The target was UPF0102 protein ENQ74_14590 from Terriglobia, possibly a single domain of it: MGRDAEDAAHRFLQSKGMRIVARNYRTRTGAAEVDLVAMDGSTLVFVEVKSRATSEFGAPDRAIDDAKRRKVLYGAIDFLHRCPQRPAGGIRFDVVSIVAGERPEIVHFRNAFRAEEQALGGRNGNAR

The starting design was a 66-residue minibinder: MKISDAEELEGMSGRQLIELMLKALESGNREEFEAAFKALKKKEDNPSLRQLLRIAMQILDEEENQ

This is the structural model for those sequences.
Amino acid sequence: MGRDAEDAAHRFLQSKGMRIVARNYRTRTGAAEVDLVAMDGSTLVFVEVKSRATSEFGAPDRAIDDAKRRKVLYGAIDFLHRCPQRPAGGIRFDVVSIVAGERPEIVHFRNAFRAEEQALGGRNGNAR
Amino acid sequence: MKISDAEELEGMSGRQLIELMLKALESGNREEFEAAFKALKKKEDNPSLRQLLRIAMQILDEEENQ
């Protein structure tokens, strides 16, 4: 499940012109990791991949619990500390949500970690 | 987690401050994170890292208010 979803997210982001820089980046403590690290133009993007087996109409969402957000932030800080980069477009946190199946349904939420009220948007690559 | 005072934090290297911030994030200790972040701002010249730290502070604030 995790590997298949990460593969799908990886290919999806590449198809949108993003360059994958790291995959399954683990922190020094080993307790947290960033699923994908990518460049979107000049922006360094830390990506969390969510997957679920249901095709029920709960919209694919970007909801991430507090513990997971801390783990992703921890990984991102560690990444920049150990692999210094100065992306001209800054940094961003995204979520890629996947409903598994023969034809996976993939939705990309840009800036997904910043505000709850920005969860609304189309299914066609909403970036919030 | 044992909080450091401002004088001790100012004596820490940027690397030490980042490690303290990482521990504070792991434990959810906003006060420790903020203190280390303020000390780091005086030393760190990486705008992208500063942006990341500002985002982290916003998220920690949001989590406390939920």

The site centred on a target helix running through Asp66, Arg69, Arg70, Tyr74, Ile77, Leu80 and His81, along with loop residues Arg86 and Pro87 and strand residues Ile91 and Phe93. The binder met it mainly with helices 2 and 4. Nothing was measured in the lab: structures and outcomes alike were computed predictions.

Trial 1 changed binder Leu22 to Val in helix 2, and predicted binding stayed about the same. Both side chains lay against target Tyr74, suggesting that the shorter one sufficed to reach the ring. The starting design was retained.

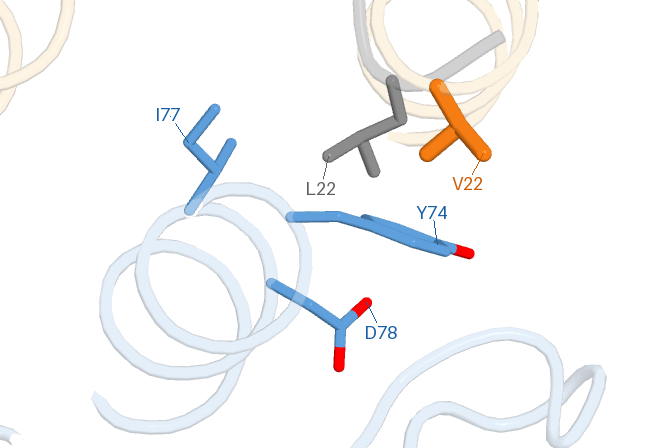
Leu22 to Val, with the old side chain in gray, the new one in orange, and target Tyr74, Ile77 and Asp78 in blue. The close-ups each come from a single predicted structure, whose polar contacts are dashed; a bond that most other predictions lack is treated as absent in the text.

Trial 2, binder Ser48 to Asp in helix 4, was predicted to strengthen binding. Ser had touched target Pro87, whereas Asp met Gly90 and Ile91. The binder shifted, bringing its Leu22 to target Asp78 and its Glu26 to Ala31, while its Gln51 left Ile91 and its Ile55 left Phe93. The benefit may have come from this repositioning. This became the best design so far.

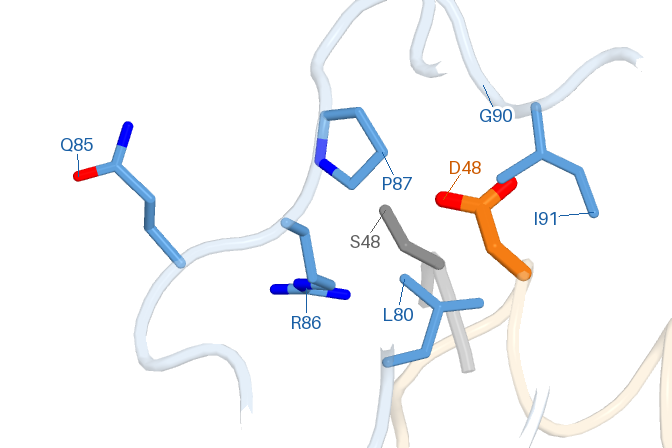
Ser48 to Asp, with target Arg86, Pro87, Gly90 and Ile91.

Trial 3 changed binder Leu52 to Ala in helix 4, and the variant was predicted to bind better. Leu had pressed into a hydrophobic target patch including Leu73, Ile77, Leu80 and Ile91, which Ala only grazed. Less bulk perhaps let the surrounding surface settle closer, since binder Leu25, Asp48 and Gln51 gained contact with target Leu73, Pro87 and Ile91, respectively. Ala52 was carried forward.

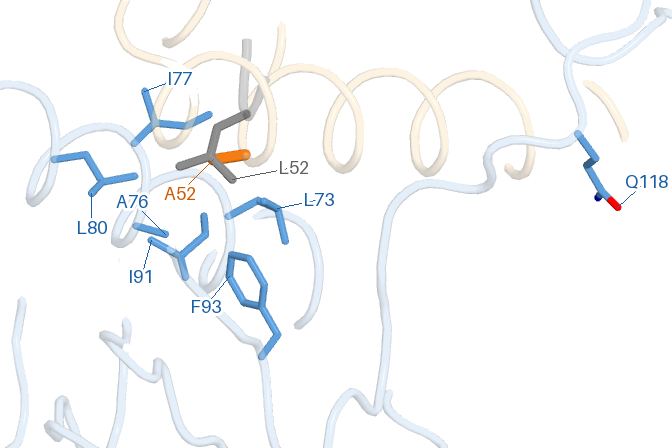
Leu52 to Ala, with target Leu73, Ile77, Leu80, Ile91 and Phe93.

In trial 4, binder Ile59 to Ala was expected to hurt binding greatly. From helix 4, Ile had rested against target Arg69 and Leu73, and the variant could not be placed reliably on the target. Losing that nonpolar surface may have been too costly in this version of the binder, so Ile59 stayed.

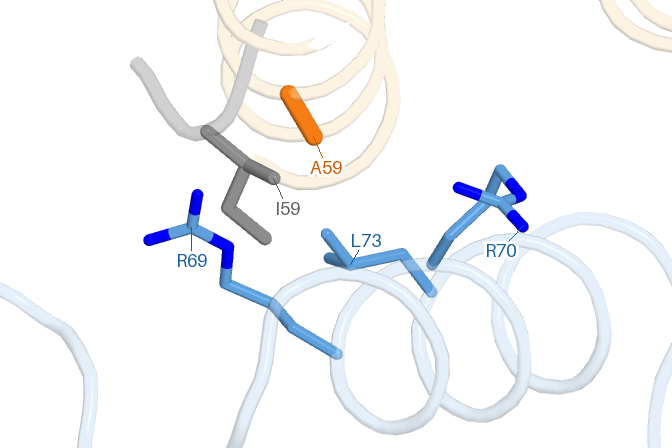
Ile59 to Ala, with target Arg69, Arg70 and Leu73.

Trial 5 combined Ala56 to Val, Gln58 to Arg and Leu60 to Asn in binder helix 4, and predicted binding was much weaker. Ala56 had touched target Leu73, Gln58 had hydrogen-bonded to the backbone of target Arg114, and Leu60 had brushed target Arg70. Val and Asn both suit helices less well than the residues they replaced, but no dependable complex emerged to show a cause. None was kept.

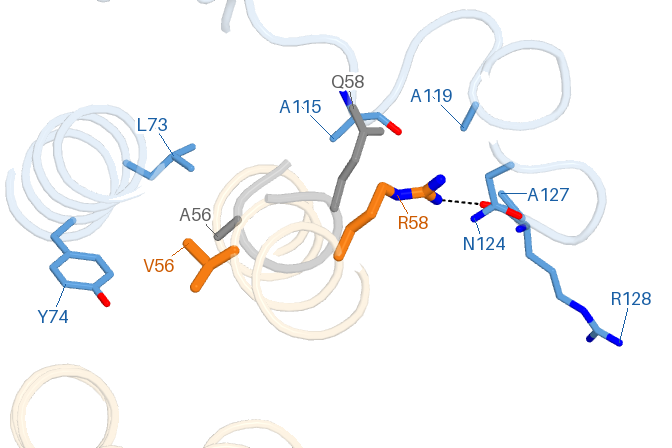
Gln58 to Arg and Ala56 to Val, with target Leu73, Tyr74 and Ala115.

Trial 6 changed binder Leu22 to Thr, Glu34 to Ser and Glu63 to Trp, a set predicted to weaken binding sharply. Leu22 had contacted target Tyr74 and Ile77, Glu63 had formed a salt bridge with target Arg70, and Glu34 in helix 3 had no lasting contact. The new arrangement was uncertain, though Trp could not have preserved the charge pair. The set was dropped.

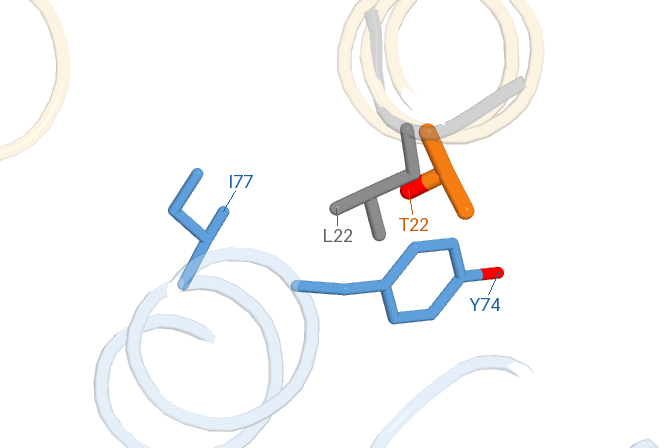
Leu22 to Thr, overlaid on the earlier design's pose, with target Tyr74 and Ile77.

With binder Ile18 to Glu, Glu44 to Lys and Asp61 to Ala, trial 7 was predicted to bind far worse and was discarded. Ile18 in helix 2 had leaned on target His81, while loop residue Glu44 lacked a regular partner and Asp61 only skimmed target Arg123. Putting a charge at the Ile18 contact was a plausible cause, but the variant's position was unresolved.

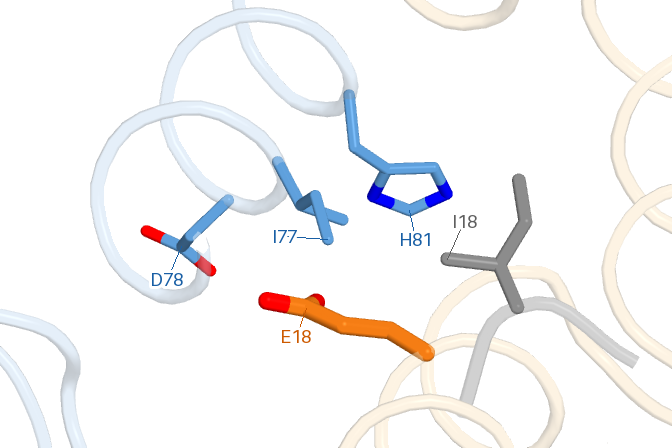
Ile18 to Glu, with target Ile77, Asp78 and His81.

Trial 8 changed Gln58 to Ser, Ile59 to Ala and Asp61 to Arg in binder helix 4, and predicted binding was stronger. Position 58 traded its hydrogen bond to the target Arg114 backbone for contact with Ala115. Ala59 kept target Arg69 but lost Leu73, Arg61 made no steady contact, and binder Leu49 gained target Leu80. Because Ala59 alone had been expected to hurt, one or both companions apparently compensated, though the contacts did not show how. All three entered the best design so far.

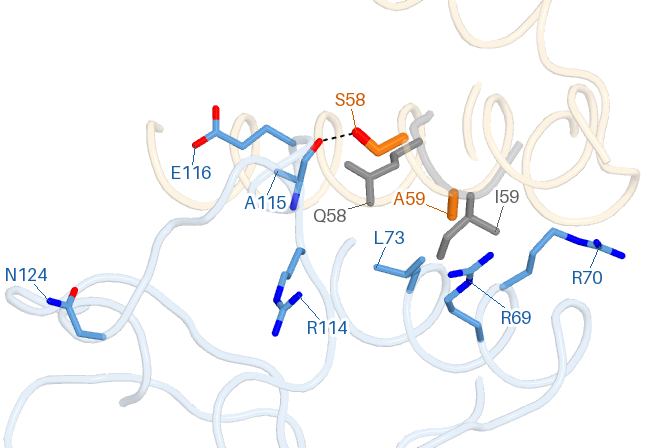
Gln58 to Ser and Ile59 to Ala, with target Arg69, Leu73, Arg114 and Ala115.

Trial 9 introduced Leu49 to Lys, Ser58 to Gly and Leu60 to Glu in binder helix 4, which together were expected to hurt badly. Leu49 had covered target Ile77 and Leu80, Ser58 had met Ala115, and Leu60 had grazed Arg70. No trustworthy placement was found. Lys may have suited the hydrophobic patch poorly, and Gly may have loosened the helix. All were left behind.

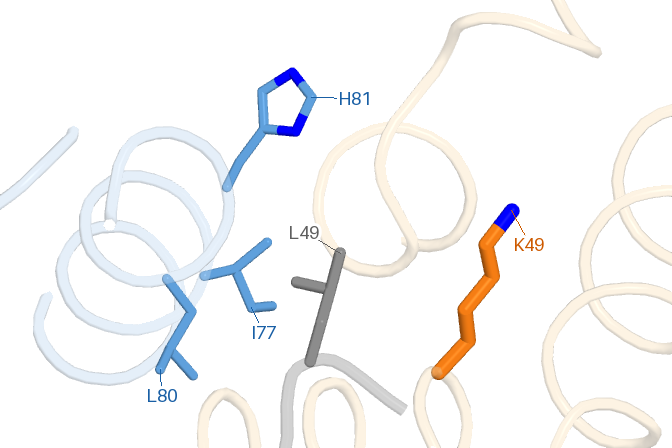
Leu49 to Lys, overlaid on the earlier design's pose, with target Ile77, Leu80 and His81.

Trial 10 paired binder Leu22 to Lys with Gln51 to Glu, and predicted binding was far weaker. Leu22 had sat against target Tyr74 and Ile77, and Gln51 against target Ile91. A charge beside nonpolar Ile91 could have been costly, but the complex was too uncertain to tell, and this trial did not separate the mutations. The pair was not adopted.

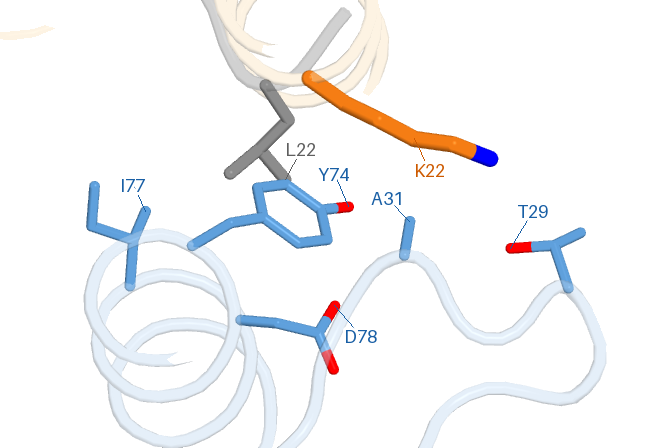
Leu22 to Lys, with target Tyr74, Ile77 and Asp78.

In trial 11, binder Glu26 to Asp, Ala52 to Ser and Ser58 to Gly were predicted to weaken binding greatly. Glu26 had reached target Ala31 and Tyr74, Ala52 had faced the hydrophobic patch, and Ser58 had touched target Ala115. With no reliable structure, shorter reach, a poorly accommodated hydroxyl and a more flexible helix all remained possible causes. The best design so far stood.

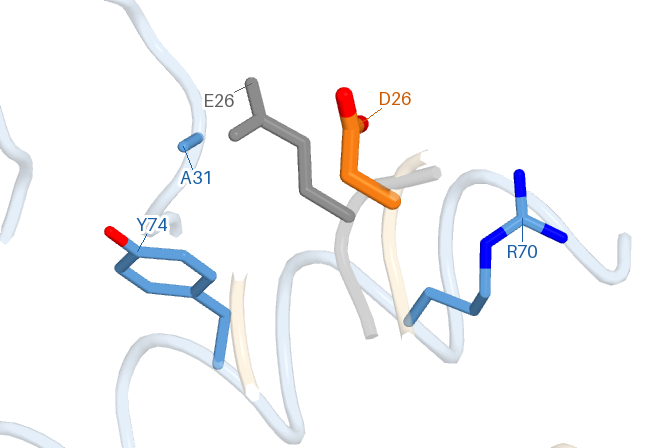
Glu26 to Asp, overlaid on the earlier design's pose, with target Ala31, Arg70 and Tyr74.

Trial 12 changed binder Leu25 to Gln and Ala56 to Leu, giving a design predicted to bind much worse. Leu25 in helix 2 had contacted target Arg70, Leu73 and Tyr74, with a backbone hydrogen bond to Arg70; Gln retained only Tyr74. Leu56 extended beyond target Leu73 to Tyr74 and Ile77, while binder Leu22 lost Ile77 and Glu26 lost Tyr74. Despite contacts gained elsewhere, the polar Gln or bulky Leu may have unseated helix 2. Neither was kept.

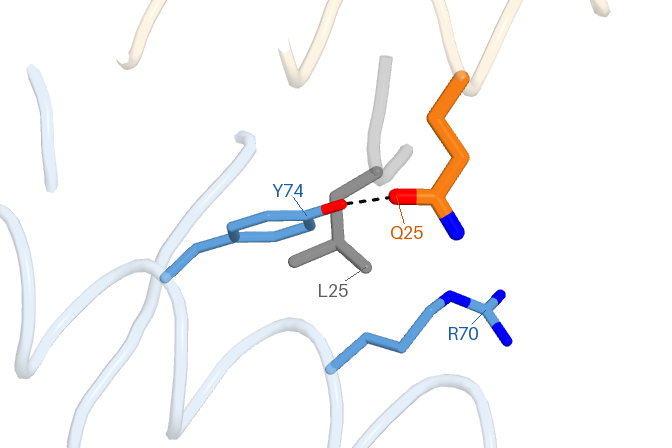
Leu25 to Gln, with the old binder overlaid on the new pose beside target Arg70 and Tyr74.

Trial 13, binder Ala59 to Gln, left predicted binding essentially unchanged. Gln kept target Arg69, added Leu73 and hydrogen-bonded to Asp66, but binder Glu62 lost its salt bridge with Arg69. These effects may have cancelled, and Ala59 remained.

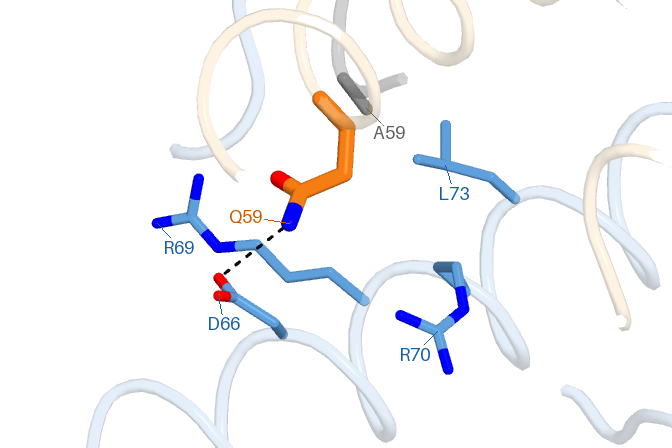
Ala59 to Gln, with target Asp66, Arg69, Arg70 and Leu73.

Trial 14 changed binder Gln51 to Val in helix 4, which was expected to hurt severely. Both residues touched target Ile91, but binder Leu49 lost target Leu80 and binder Ser58 lost target Ala115. Val branches close to the backbone and may have disturbed how the helix sat. Gln51 was retained.

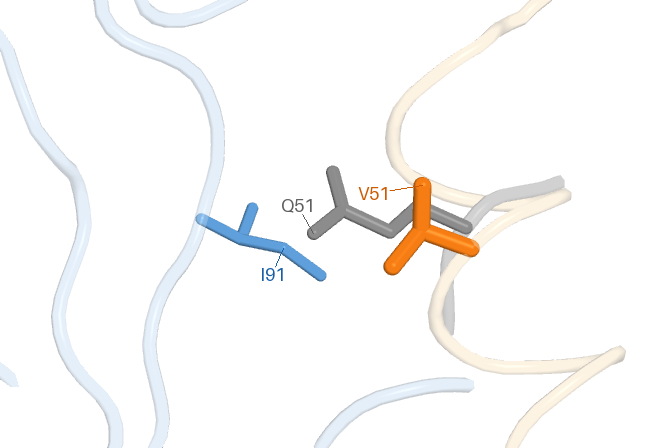
Gln51 to Val, with target Ile91.

Trial 15 combined binder Leu22 to Lys with Ile55 to Val, and the pair was expected to help. Lys22 preserved the contacts with target Tyr74 and Ile77 and added a salt bridge to Asp78, as a long carbon chain with a charged tip can. In helix 4, Val55 kept target Leu73, Phe93 and Arg114 and exchanged Ala115 for Phe113. Binder Arg15 and Leu49 also gained target His81. Both mutations were carried forward, with neither isolated as the cause. The result cast suspicion on Glu51 in trial 10.

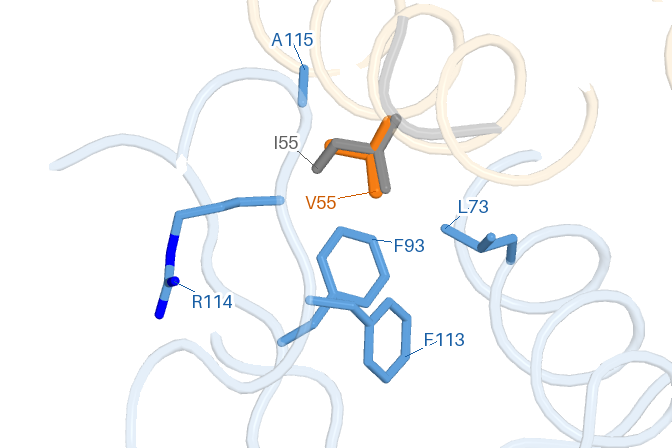
Ile55 to Val, with target Leu73, Phe93, Phe113, Arg114 and Ala115.

Trial 16 changed binder Ile18 to Val, Glu26 to Ala and Asn46 to Asp, and predicted binding was much weaker. Ile18 had met target His81, Glu26 had met Ala31 and Tyr74, and loop residue Asn46 had met Arg86. The shorter helix 2 side chains may have lost their reach, although the variant's placement was unclear. It was set aside.

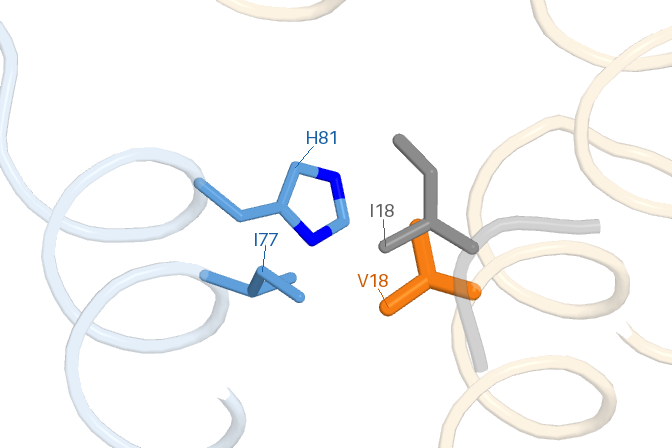
Ile18 to Val, overlaid on the earlier design's pose, with target Ile77 and His81.

In trial 17, Gly28 to Val in a binder loop made little difference to predicted binding. Val made fuller contact with target Arg70 than Gly had, but binder Leu25 lost its backbone hydrogen bond to that residue, possibly offsetting the gain. Binder Asp48 also exchanged target Pro87 for Gly90. Gly28 stayed.

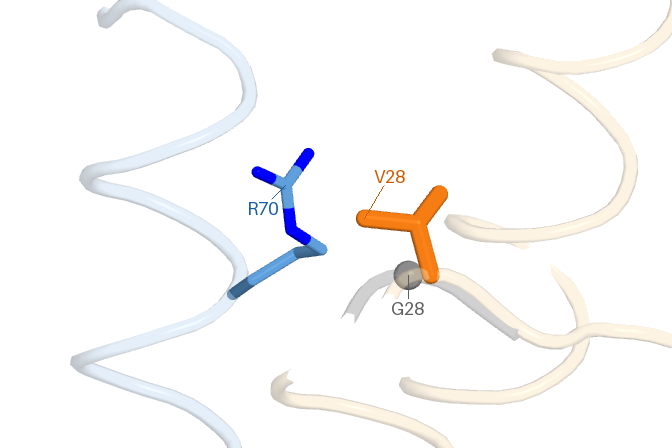
Gly28 to Val, with target Arg70.

Trial 18, with binder Glu7 to Lys, Ile18 to Val and Asn46 to Asp, was predicted to bind far worse and was not kept. Glu7 in helix 1 had no persistent contact, while Ile18 and Asn46 had touched target His81 and Arg86. No convincing complex emerged. The overlap with trial 16 pointed to Val18, Asp46 or both, even though Asp might seem a natural partner for Arg86.

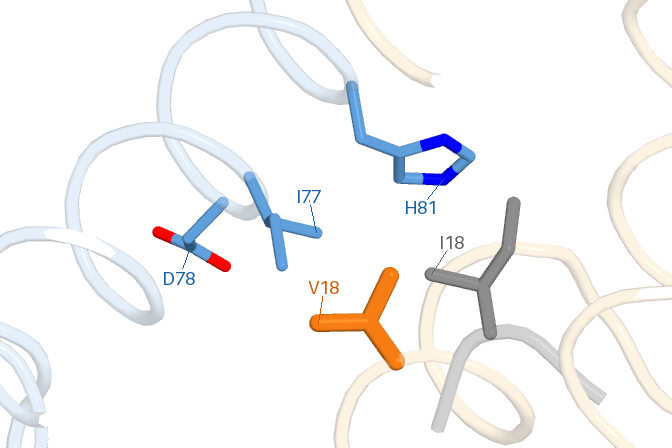
Ile18 to Val, with target Ile77, Asp78 and His81.

The overall best design came from trial 15 and was predicted to bind far better than the start, with a confidently modelled interface. It carried Leu22 to Lys, Ser48 to Asp, Leu52 to Ala, Ile55 to Val, Gln58 to Ser, Ile59 to Ala and Asp61 to Arg.

Its sequence was: MKISDAEELEGMSGRQLIELMKKALESGNREEFEAAFKALKKKEDNPDLRQALRVAMSALREEENQ

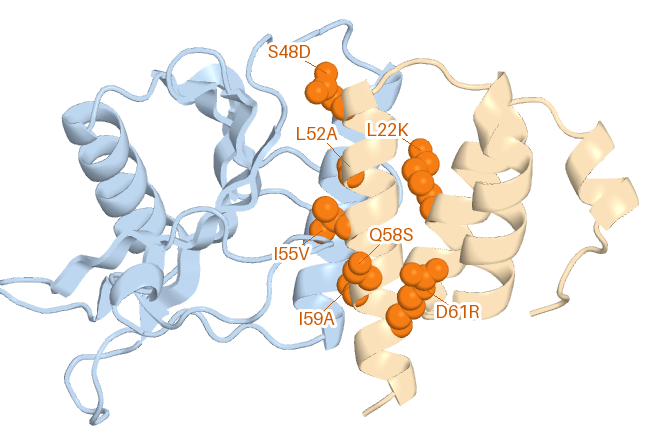
The whole final complex, with the target in pale blue, the binder in pale orange and side chains that differ from the start as orange spheres.

The predictions favored a hydrophobic centre with carefully limited bulk. Binder Leu25, Leu49, Leu53, Val55 and Ala56 covered target Leu73, Tyr74, Ile77, Leu80, Phe93 and Phe113, while binder position 52 did better with Ala than Leu. At one end of the site, the preferred binder had Ile18 against target His81, Asn46 against Arg86, Asp48 beside Pro87 and Ile91, and Gln51 against Ile91. Complementary charges lined the rim, pairing binder Lys22, Asp45, Glu62 and Glu63 with target Asp78, Arg86, Arg69 and Arg70, respectively. Binder position 59 accepted Ala or Gln when Ser58 and Arg61 were present.

The clearest things to avoid in the binder, by these predictions, were Val51 and Ala59 without its companion mutations. Combinations also argued, less specifically, against polar replacements for Ile18, Leu25, Leu49 or Ala52, larger residues at 56, Glu at 51, Gly at 58, Trp at 63, shortening Glu26, and Val18 together with Asp46. An added contact was not enough on its own, since several came at the expense of existing contacts and brought no predicted gain.